The target is the SOS operon TUM protein of Escherichia phage 186.

Target sequence: MDRELNEHVMIERVEMIARLTAEGTCQERDREIALNLIAEIARGNLMKNNNFSVVFSAPPVGETFAKEGKVKVNITLDKDQKIGQPVIDAFQCELTKRIQSVFPSTRVTVKKGSMTGVELMGFDKDSDREALDSILQEVWEDESWR

Starting antibody Fv, numbered sequentially along each chain: VH: QVQLQESGPGLVKPSETLSLTCTVSGFSVDGQELHWVRQAPGKGLEWLGVIFTPDFDFYNTPFTSRLTISVDTSKNQFSLKLSSVTAADTAVYYCARMGHRYFDHWGQGTLVTVSS VL: EIVLTQSPDFQSVTPKEKVTITCRASQSVSNRLHWYQQKPDQSPKLLIKHASERVSGIPSRFSGSGSGTDFTLTINSLEAEDAATYYCQQHYFGYTTFGQGTKLEIK

The predicted pose of the binder on its target:
Amino acid sequence: MDRELNEHVMIERVEMIARLTAEGTCQERDREIALNLIAEIARGNLMKNNNFSVVFSAPPVGETFAKEGKVKVNITLDKDQKIGQPVIDAFQCELTKRIQSVFPSTRVTVKKGSMTGVELMGFDKDSDREALDSILQEVWEDESWR
Amino acid sequence: QVQLQESGPGLVKPSETLSLTCTVSGFSVDGQELHWVRQAPGKGLEWLGVIFTPDFDFYNTPFTSRLTISVDTSKNQFSLKLSSVTAADTAVYYCARMGHRYFDHWGQGTLVTVSS
Amino acid sequence: EIVLTQSPDFQSVTPKEKVTITCRASQSVSNRLHWYQQKPDQSPKLLIKHASERVSGIPSRFSGSGSGTDFTLTINSLEAEDAATYYCQQHYFGYTTFGQGTKLEIK
């Protein structure tokens, strides 16, 4: 383990975090976040945040955690399209069944919204994203569930 | 032997409703993914919309307020109605069936001219 | 919302030359990119499905390649009957988009 090289890099990153924390009045939570970022830098991991780019992440993304079904597929369908709610419910049901046969415990949500979109969370491999995309399109095209 | 055939008036006046019917043979319209595509003279292909079942119709965004696609399973037909037409709606109109994410069958197309 | 941009818009070519047409997607479509040929006064005809799978009955001089955002249709040794307009197409969640078309003429 080459700790001396890692320590040099960590010192530079720790200086950046300390300077940012010192630029204003820190709340106790902000100080805790900064310390957790320093710990993650020491392990070579980056913490991710959904807003100010600070995220608590216990395990590395894309490891055993994803295989345990802590993953989500969120689909928004454009509310200005004429798609009946019974059809949306059937689509969600069939999609959930087919996705869970490959990725157990995946949560699938389909709802109406301002624009059509697909959000895949917790799928790190390109091959997994391609498999999900294929399942999505095949269910969309399949007449048997509607 | 799958076939699709467009039919309807070839001339429509501005502000009126353009109405076309696609008659199919070789398959049932029930449970199929059925599309309308148009092509203005000298221009490219423009996707208009799709119908899967009655209450499951989906439109290209510029057309959501003017376009209705419907299916009649007893006649094995599906239809297009485009309201408030202008000269910009002059085009060859195709009906088409989508197979595995691509159009596997097309009608021969019918020219509709919007003119006074 | 996926935009397909073809290049070139127009090309005048000599018979027996190799022709390359590109299609670029505004976001990844994996292999869900299909190519059509349209001759004057005819309906579009499917050539290549899923980026690279030639449809039965299509001459072997036609081939497709690519994945993700960048796709290519190649015509090896162009023949006079290949004068046509070529379109790429994708389909995702009910939305279908076509490229703007590439017109090939024989010189």

All structures and binding effects here are computed rather than measured, so they may be mistaken.

## Step 1: light Tyr92Ser

Light Tyr92 hydrogen-bonds to target Asp133 and rests against target Gln137. Is Tyr92Ser predicted to strengthen or weaken binding?

Neither; predicted binding stays about the same, so the start remains the parent sequence. Serine only grazes target Phe52 and Gln137, but new heavy-chain hydrogen bonds to target Asn50 and Asn51 may compensate.

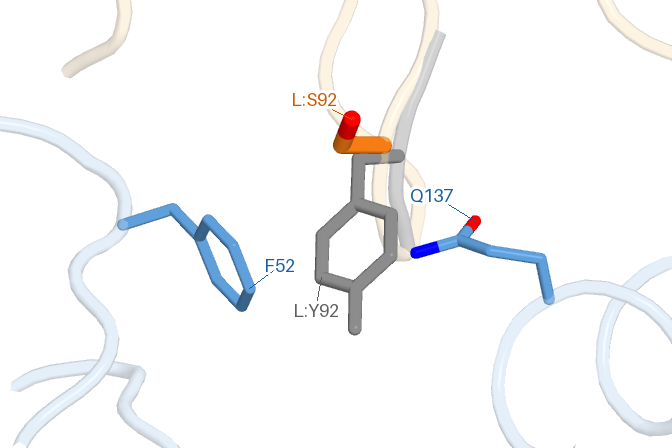
Light Tyr92Ser, with the old binder overlaid on the new pose, shows the old side chain in gray, the new in orange, and target Phe52 and Gln137 in blue. Only one of the repeated predictions is pictured each time, with dashes for its possible hydrogen bonds; the text counts only contacts that most of the models share.

## Step 2: heavy Gly31Arg

Heavy Gly31, in CDR-H1, just brushes target Glu143. With Gly31Arg, is binding tightened or loosened?

Loosened, by the look of the prediction, and the edit is dropped. Opposite charges might have paired, but no reliable pose emerges, so contacts cannot explain the loss.

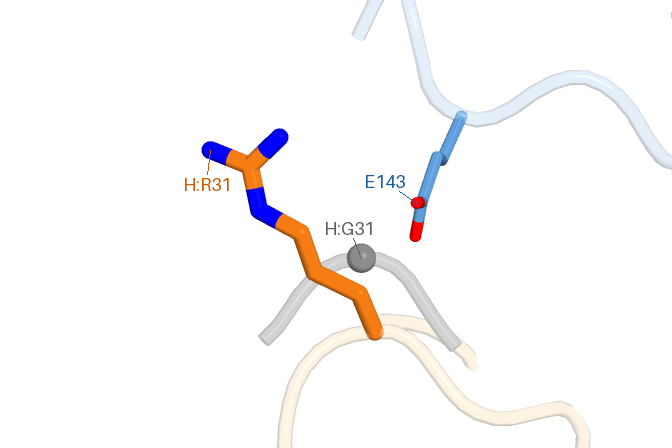
Heavy Gly31Arg is shown with target Glu143.

## Step 3: heavy Asp57Ala

Heavy Asp57, in CDR-H2, lies against target Lys82, their backbones hydrogen-bonded. Plainly, does Asp57Ala help or harm binding?

It is predicted to help slightly, and joins the parent sequence. Alanine keeps both contacts, and heavy Pro54 gains a backbone hydrogen bond to the same lysine. The pairing apparently needs no negative charge.

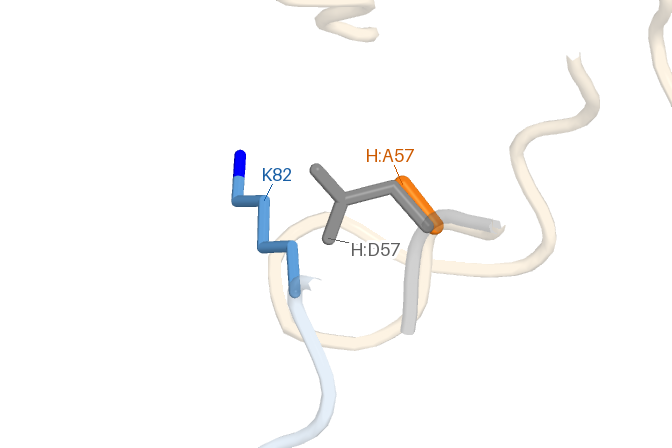
Heavy Asp57Ala appears with target Lys82, the old binder overlaid on the new pose.

## Step 4: light Phe93Ile

Light Phe93, in CDR-L3, nestles among target Ile75, Phe91, Val118, Leu136 and Trp140. Which word fits binding with Phe93Ile: stronger or weaker?

Slightly weaker, as modelled, so phenylalanine stays. Of those partners, isoleucine keeps only Leu136 and Trp140, while adding a backbone hydrogen bond to target Gln137. It probably fills this hydrophobic pocket less completely.

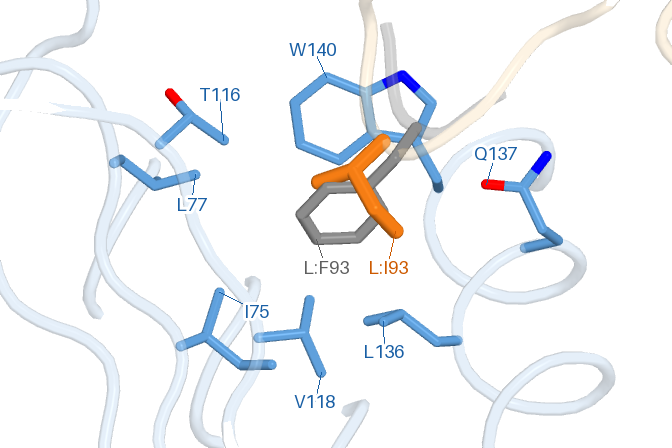
Light Phe93Ile is shown with target Ile75, Val118, Leu136, Gln137, Trp140 and neighbours.

## Step 5: heavy Phe52Glu

Heavy Phe52, in CDR-H2, presses against target Trp140 and Arg146. The verdict on Phe52Glu?

Detrimental to predicted binding, and not kept. Glutamate forms a salt bridge with target Arg146 but leaves the tryptophan and approaches target Glu143. Lost aromatic packing and charge repulsion likely outweigh the bridge.

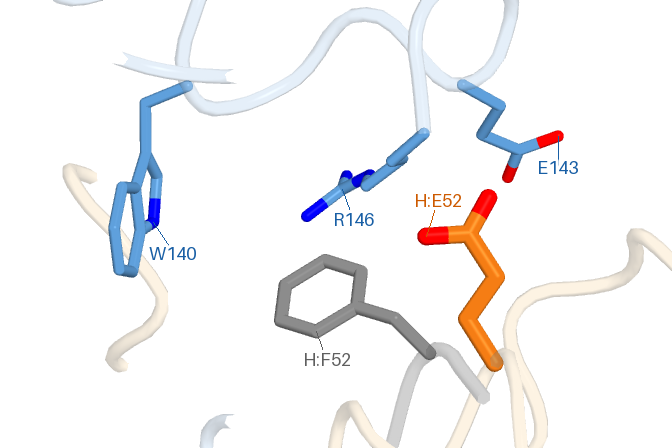
Heavy Phe52Glu is shown with target Trp140, Glu143 and Arg146.

## Step 6: heavy Phe52Tyr + Phe56Gln

Both heavy-chain rings touch target Trp140 and Arg146, and Phe56 also reaches target Ile83, Val87 and Trp145. Is Phe52Tyr + Phe56Gln worse at binding than the parent sequence?

Yes, it is predicted to be far worse, and is discarded. No dependable pose is found, and this step alone cannot divide the blame.

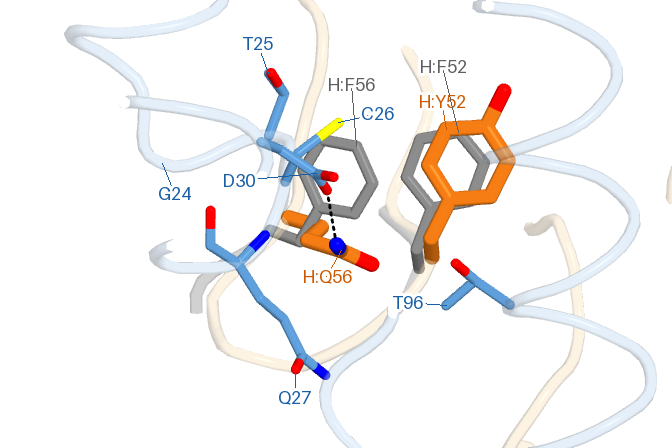
Heavy Phe52Tyr + Phe56Gln appears with target Gly24 to Gln27, Asp30 and Thr96, the old binder overlaid on the new pose.

## Step 7: heavy Ala57Gly + light Tyr95Arg

Heavy Ala57 pairs with the backbone of target Lys82, while light Tyr95 hydrogen-bonds to target Thr116. Should glycine and arginine in their places strengthen or weaken binding?

They are predicted to weaken it greatly, and neither is kept. The pose becomes uncertain. A floppier loop or a misplaced charge could be responsible.

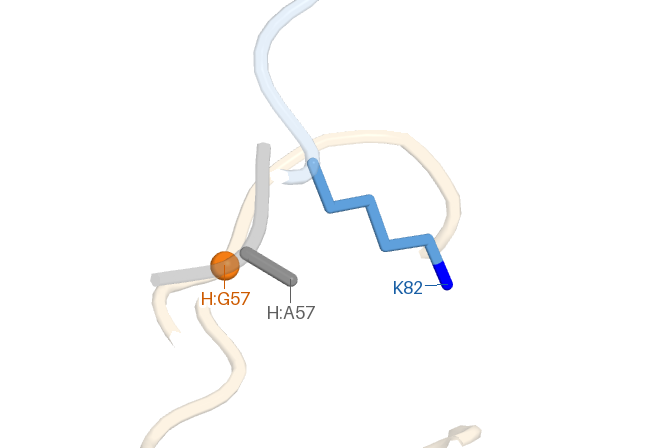
Heavy Ala57Gly is shown with target Lys82.

## Step 8: heavy Pro54Trp

Heavy Pro54 hydrogen-bonds through its backbone to target Lys82. Does Pro54Trp tighten or loosen binding?

Predicted binding loosens, so proline stays. That bond survives, but heavy Phe52 leaves target Trp140, and light Arg32 loses its salt bridge with target Asp133. The bulky ring may disturb the fit indirectly.

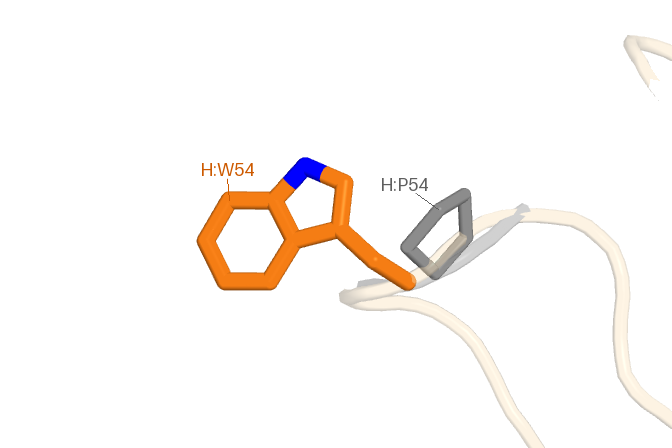
Heavy Pro54Trp has no target residue near enough to draw.

## Step 9: light Tyr95Ala

Light Tyr95, in CDR-L3, leans on target Thr116 and hydrogen-bonds to it. Does Tyr95Ala help or harm?

Neither, really, in the prediction, and the parent sequence stands. Alanine makes no lasting contact, while light Phe93 regains contact with target Leu77. The tyrosine ring seems dispensable.

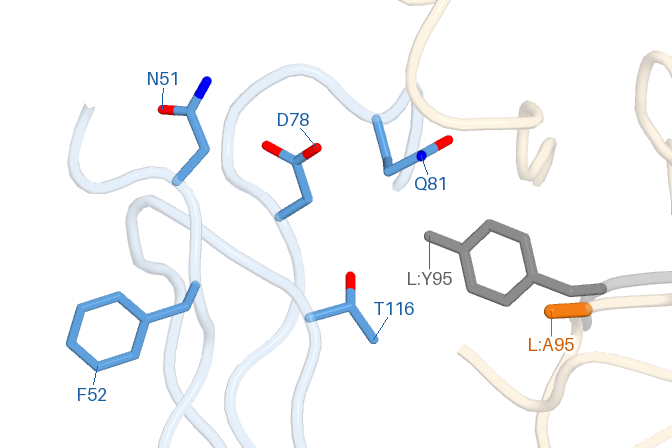
Light Tyr95Ala is shown with target Asn51, Phe52, Asp78, Gln81 and Thr116.

## Step 10: heavy Phe56Ile + Tyr59Thr

Heavy Phe56 sits among target Ile83, Val87, Trp140, Trp145 and Arg146, and heavy Tyr59 makes a backbone hydrogen bond to target Gln81. Is binding with Phe56Ile + Tyr59Thr stronger or weaker?

About equal, as computed, so the pair is not adopted. The pose shifts, with isoleucine touching target Val87 and Arg146 and threonine keeping the backbone bond. A smaller hydrophobic residue seems tolerable at heavy 56, at least in this combination.

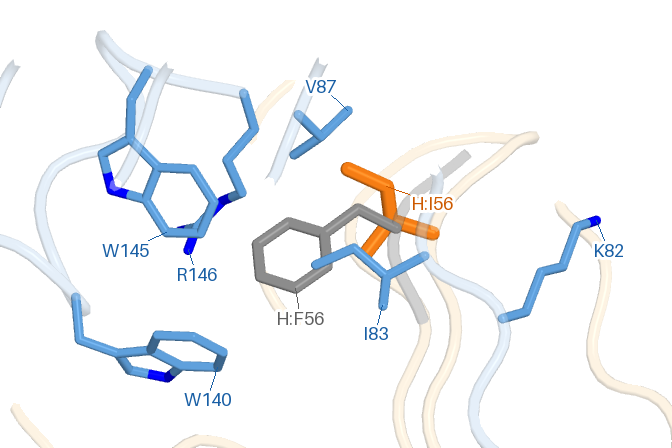
Heavy Phe56Ile is shown with target Lys82, Ile83, Val87, Trp140, Trp145 and Arg146.

## Step 11: heavy Gln32Lys

Heavy Gln32, in CDR-H1, scarcely reaches target Glu143. What is the verdict on Gln32Lys?

Beneficial to predicted binding, and it enters the parent sequence. Lysine turns a glancing contact into a salt bridge with that glutamate, the likely source of the gain.

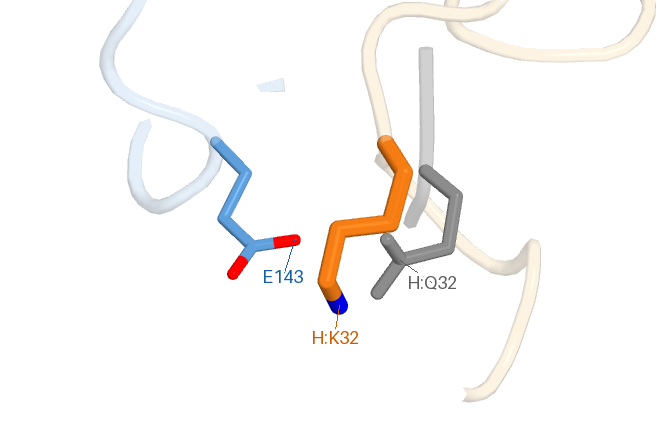
Heavy Gln32Lys is shown with target Glu143.

## Step 12: heavy Phe56Gln

Heavy Phe56 still occupies the patch around target Val87, Trp140 and Trp145. Does Phe56Gln alone bind worse than the parent sequence?

Yes, far worse by prediction, and it is rejected. No trustworthy pose remains. Since isoleucine is tolerated in step 10, glutamine's polarity is the likely trouble on this greasy surface.

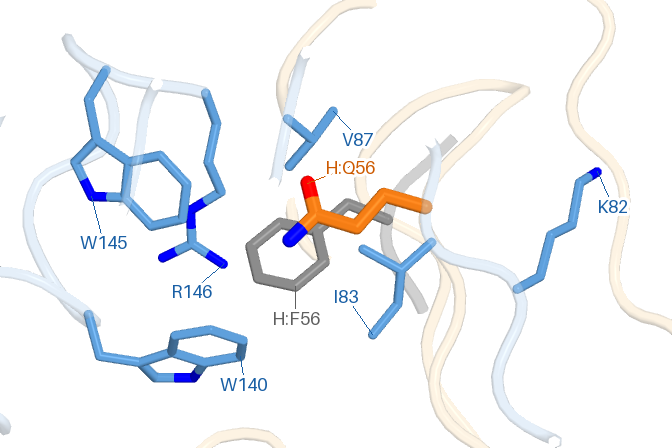
Heavy Phe56Gln is shown with target Lys82, Ile83, Val87, Trp140, Trp145 and Arg146.

## Step 13: heavy Phe52Tyr

Heavy Phe52 rests on target Trp140 and Arg146. Is Phe52Tyr alone predicted to strengthen or weaken binding?

It is predicted to strengthen it, and is carried forward. Tyrosine preserves both contacts and adds a hydrogen bond to the tryptophan, which probably explains the gain. This points to heavy Phe56Gln as the problem in step 6.

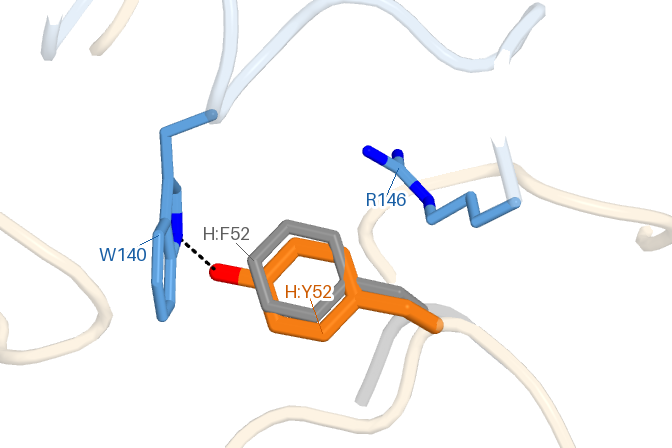
Heavy Phe52Tyr is shown with target Trp140 and Arg146.

## Step 14: heavy Gly31Lys + Arg101Thr

The backbone of heavy Gly31 now hydrogen-bonds to target Arg146, and heavy Arg101, in CDR-H3, forms a salt bridge with target Glu141. With Gly31Lys + Arg101Thr, is binding tightened or loosened?

Seemingly neither, as modelled, and the parent sequence is unchanged. The new lysine skims target Glu143, while heavy Lys32 loses its bridge there. Threonine touches target Gln137 and Glu141, and a new bridge from heavy Glu33 to target Arg146 may offset the losses.

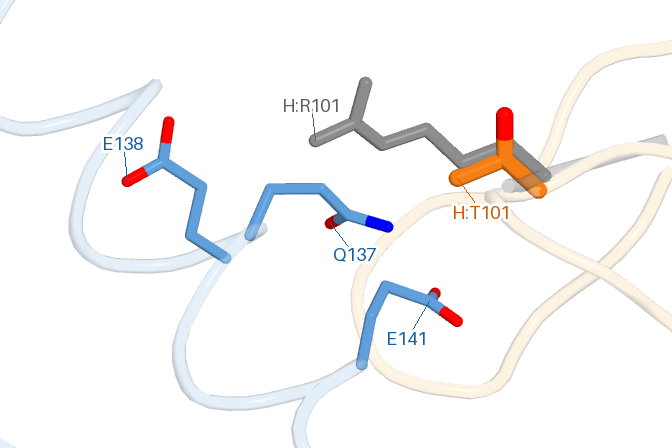
Heavy Arg101Thr is shown with target Gln137, Glu138 and Glu141.

## Step 15: heavy Glu33Asn

Heavy Glu33 has only faint contact with target Glu141 and Arg146. Does Glu33Asn help or harm binding?

Neither, the prediction says, so glutamate stays. Asparagine hydrogen-bonds to target Arg146, but light Tyr95 loses a bond to target Gln81; gains and losses may cancel.

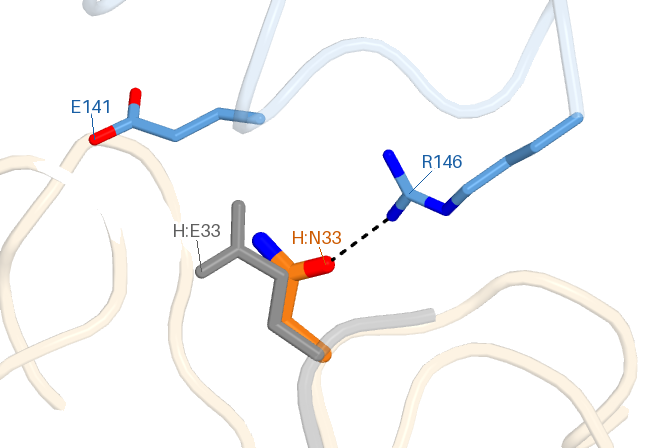
Heavy Glu33Asn appears with target Glu141 and Arg146, the old binder overlaid on the new pose.

## Step 16: heavy Pro54Gln

Heavy Pro54 still makes its backbone hydrogen bond to target Lys82. Stronger or weaker with Pro54Gln?

Predicted binding is about equal, and proline is retained. Glutamine keeps the bond, suggesting that the loss with tryptophan comes from its bulk rather than from removing proline.

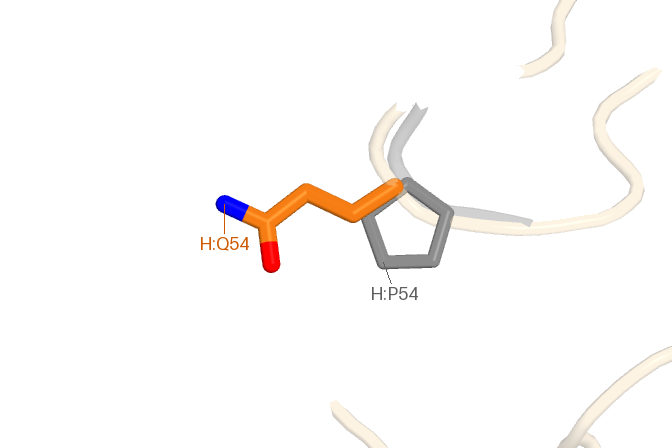
Heavy Pro54Gln has no target residue near enough to draw.

## Step 17: heavy Asp30Ser + Arg101Ser

Heavy Asp30 grazes target Glu143, and heavy Arg101 holds its salt bridge with target Glu141. The verdict on Asp30Ser + Arg101Ser?

Beneficial, by prediction, and both edits are kept. The bridge disappears and both serines merely brush the target, while light Arg32 gains contact with target Gln137 and light Tyr95 trades target Thr116 for Asp78. Removing an acid near target Glu143 may help, but the contacts give no clear explanation, and neither edit can take sole credit.

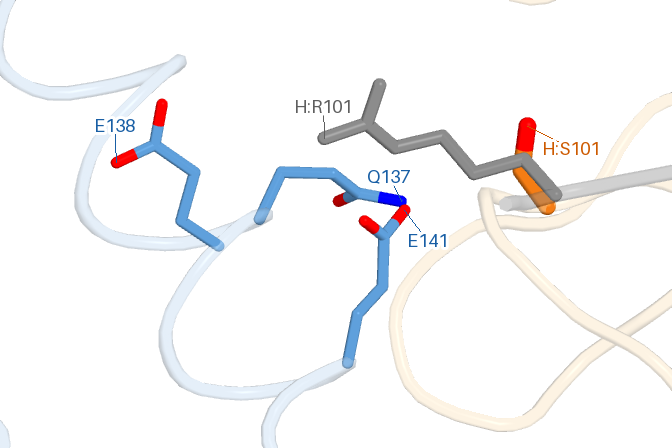
Heavy Arg101Ser is shown with target Gln137, Glu138 and Glu141.

## What does this target want?

The best design carries heavy Asp30Ser + Gln32Lys + Phe52Tyr + Asp57Ala + Arg101Ser. It is predicted to bind far better than the start, with a confidently modelled interface.

Final sequence: VH: QVQLQESGPGLVKPSETLSLTCTVSGFSVSGKELHWVRQAPGKGLEWLGVIYTPDFAFYNTPFTSRLTISVDTSKNQFSLKLSSVTAADTAVYYCARMGHSYFDHWGQGTLVTVSS VL: EIVLTQSPDFQSVTPKEKVTITCRASQSVSNRLHWYQQKPDQSPKLLIKHASERVSGIPSRFSGSGSGTDFTLTINSLEAEDAATYYCQQHYFGYTTFGQGTKLEIK

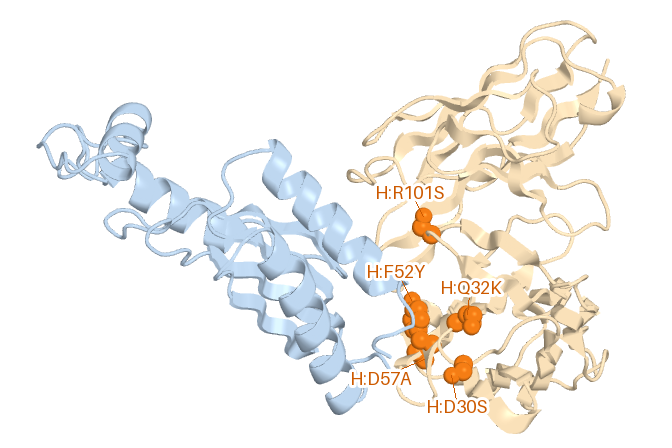
The final complex shows the target in pale blue and the binder in pale orange, with side chains that differ from the start as orange spheres.

The predictions favor hydrophobic packing around target Trp140: tyrosine at heavy 52, which also hydrogen-bonds to it, a nonpolar residue at heavy 56, and phenylalanine at light 93. Heavy Phe58 joins this cluster, though no edit tests it. Alongside, the CDR-H2 backbone bonds to target Gln81, Lys82 and Gly84, with alanine slightly preferred over aspartate at heavy 57.

Near the target's acidic residues, they favor lysine at heavy 32 to meet target Glu143, and serines at heavy 30 and 101 taken together. Light Arg32, also untested, pairs with target Asp133, whereas light 92 and 95 each tolerate a small side chain.

They disfavor glutamine at heavy 56, glutamate at heavy 52, tryptophan at heavy 54, arginine at heavy 31, and heavy Ala57Gly combined with light Tyr95Arg.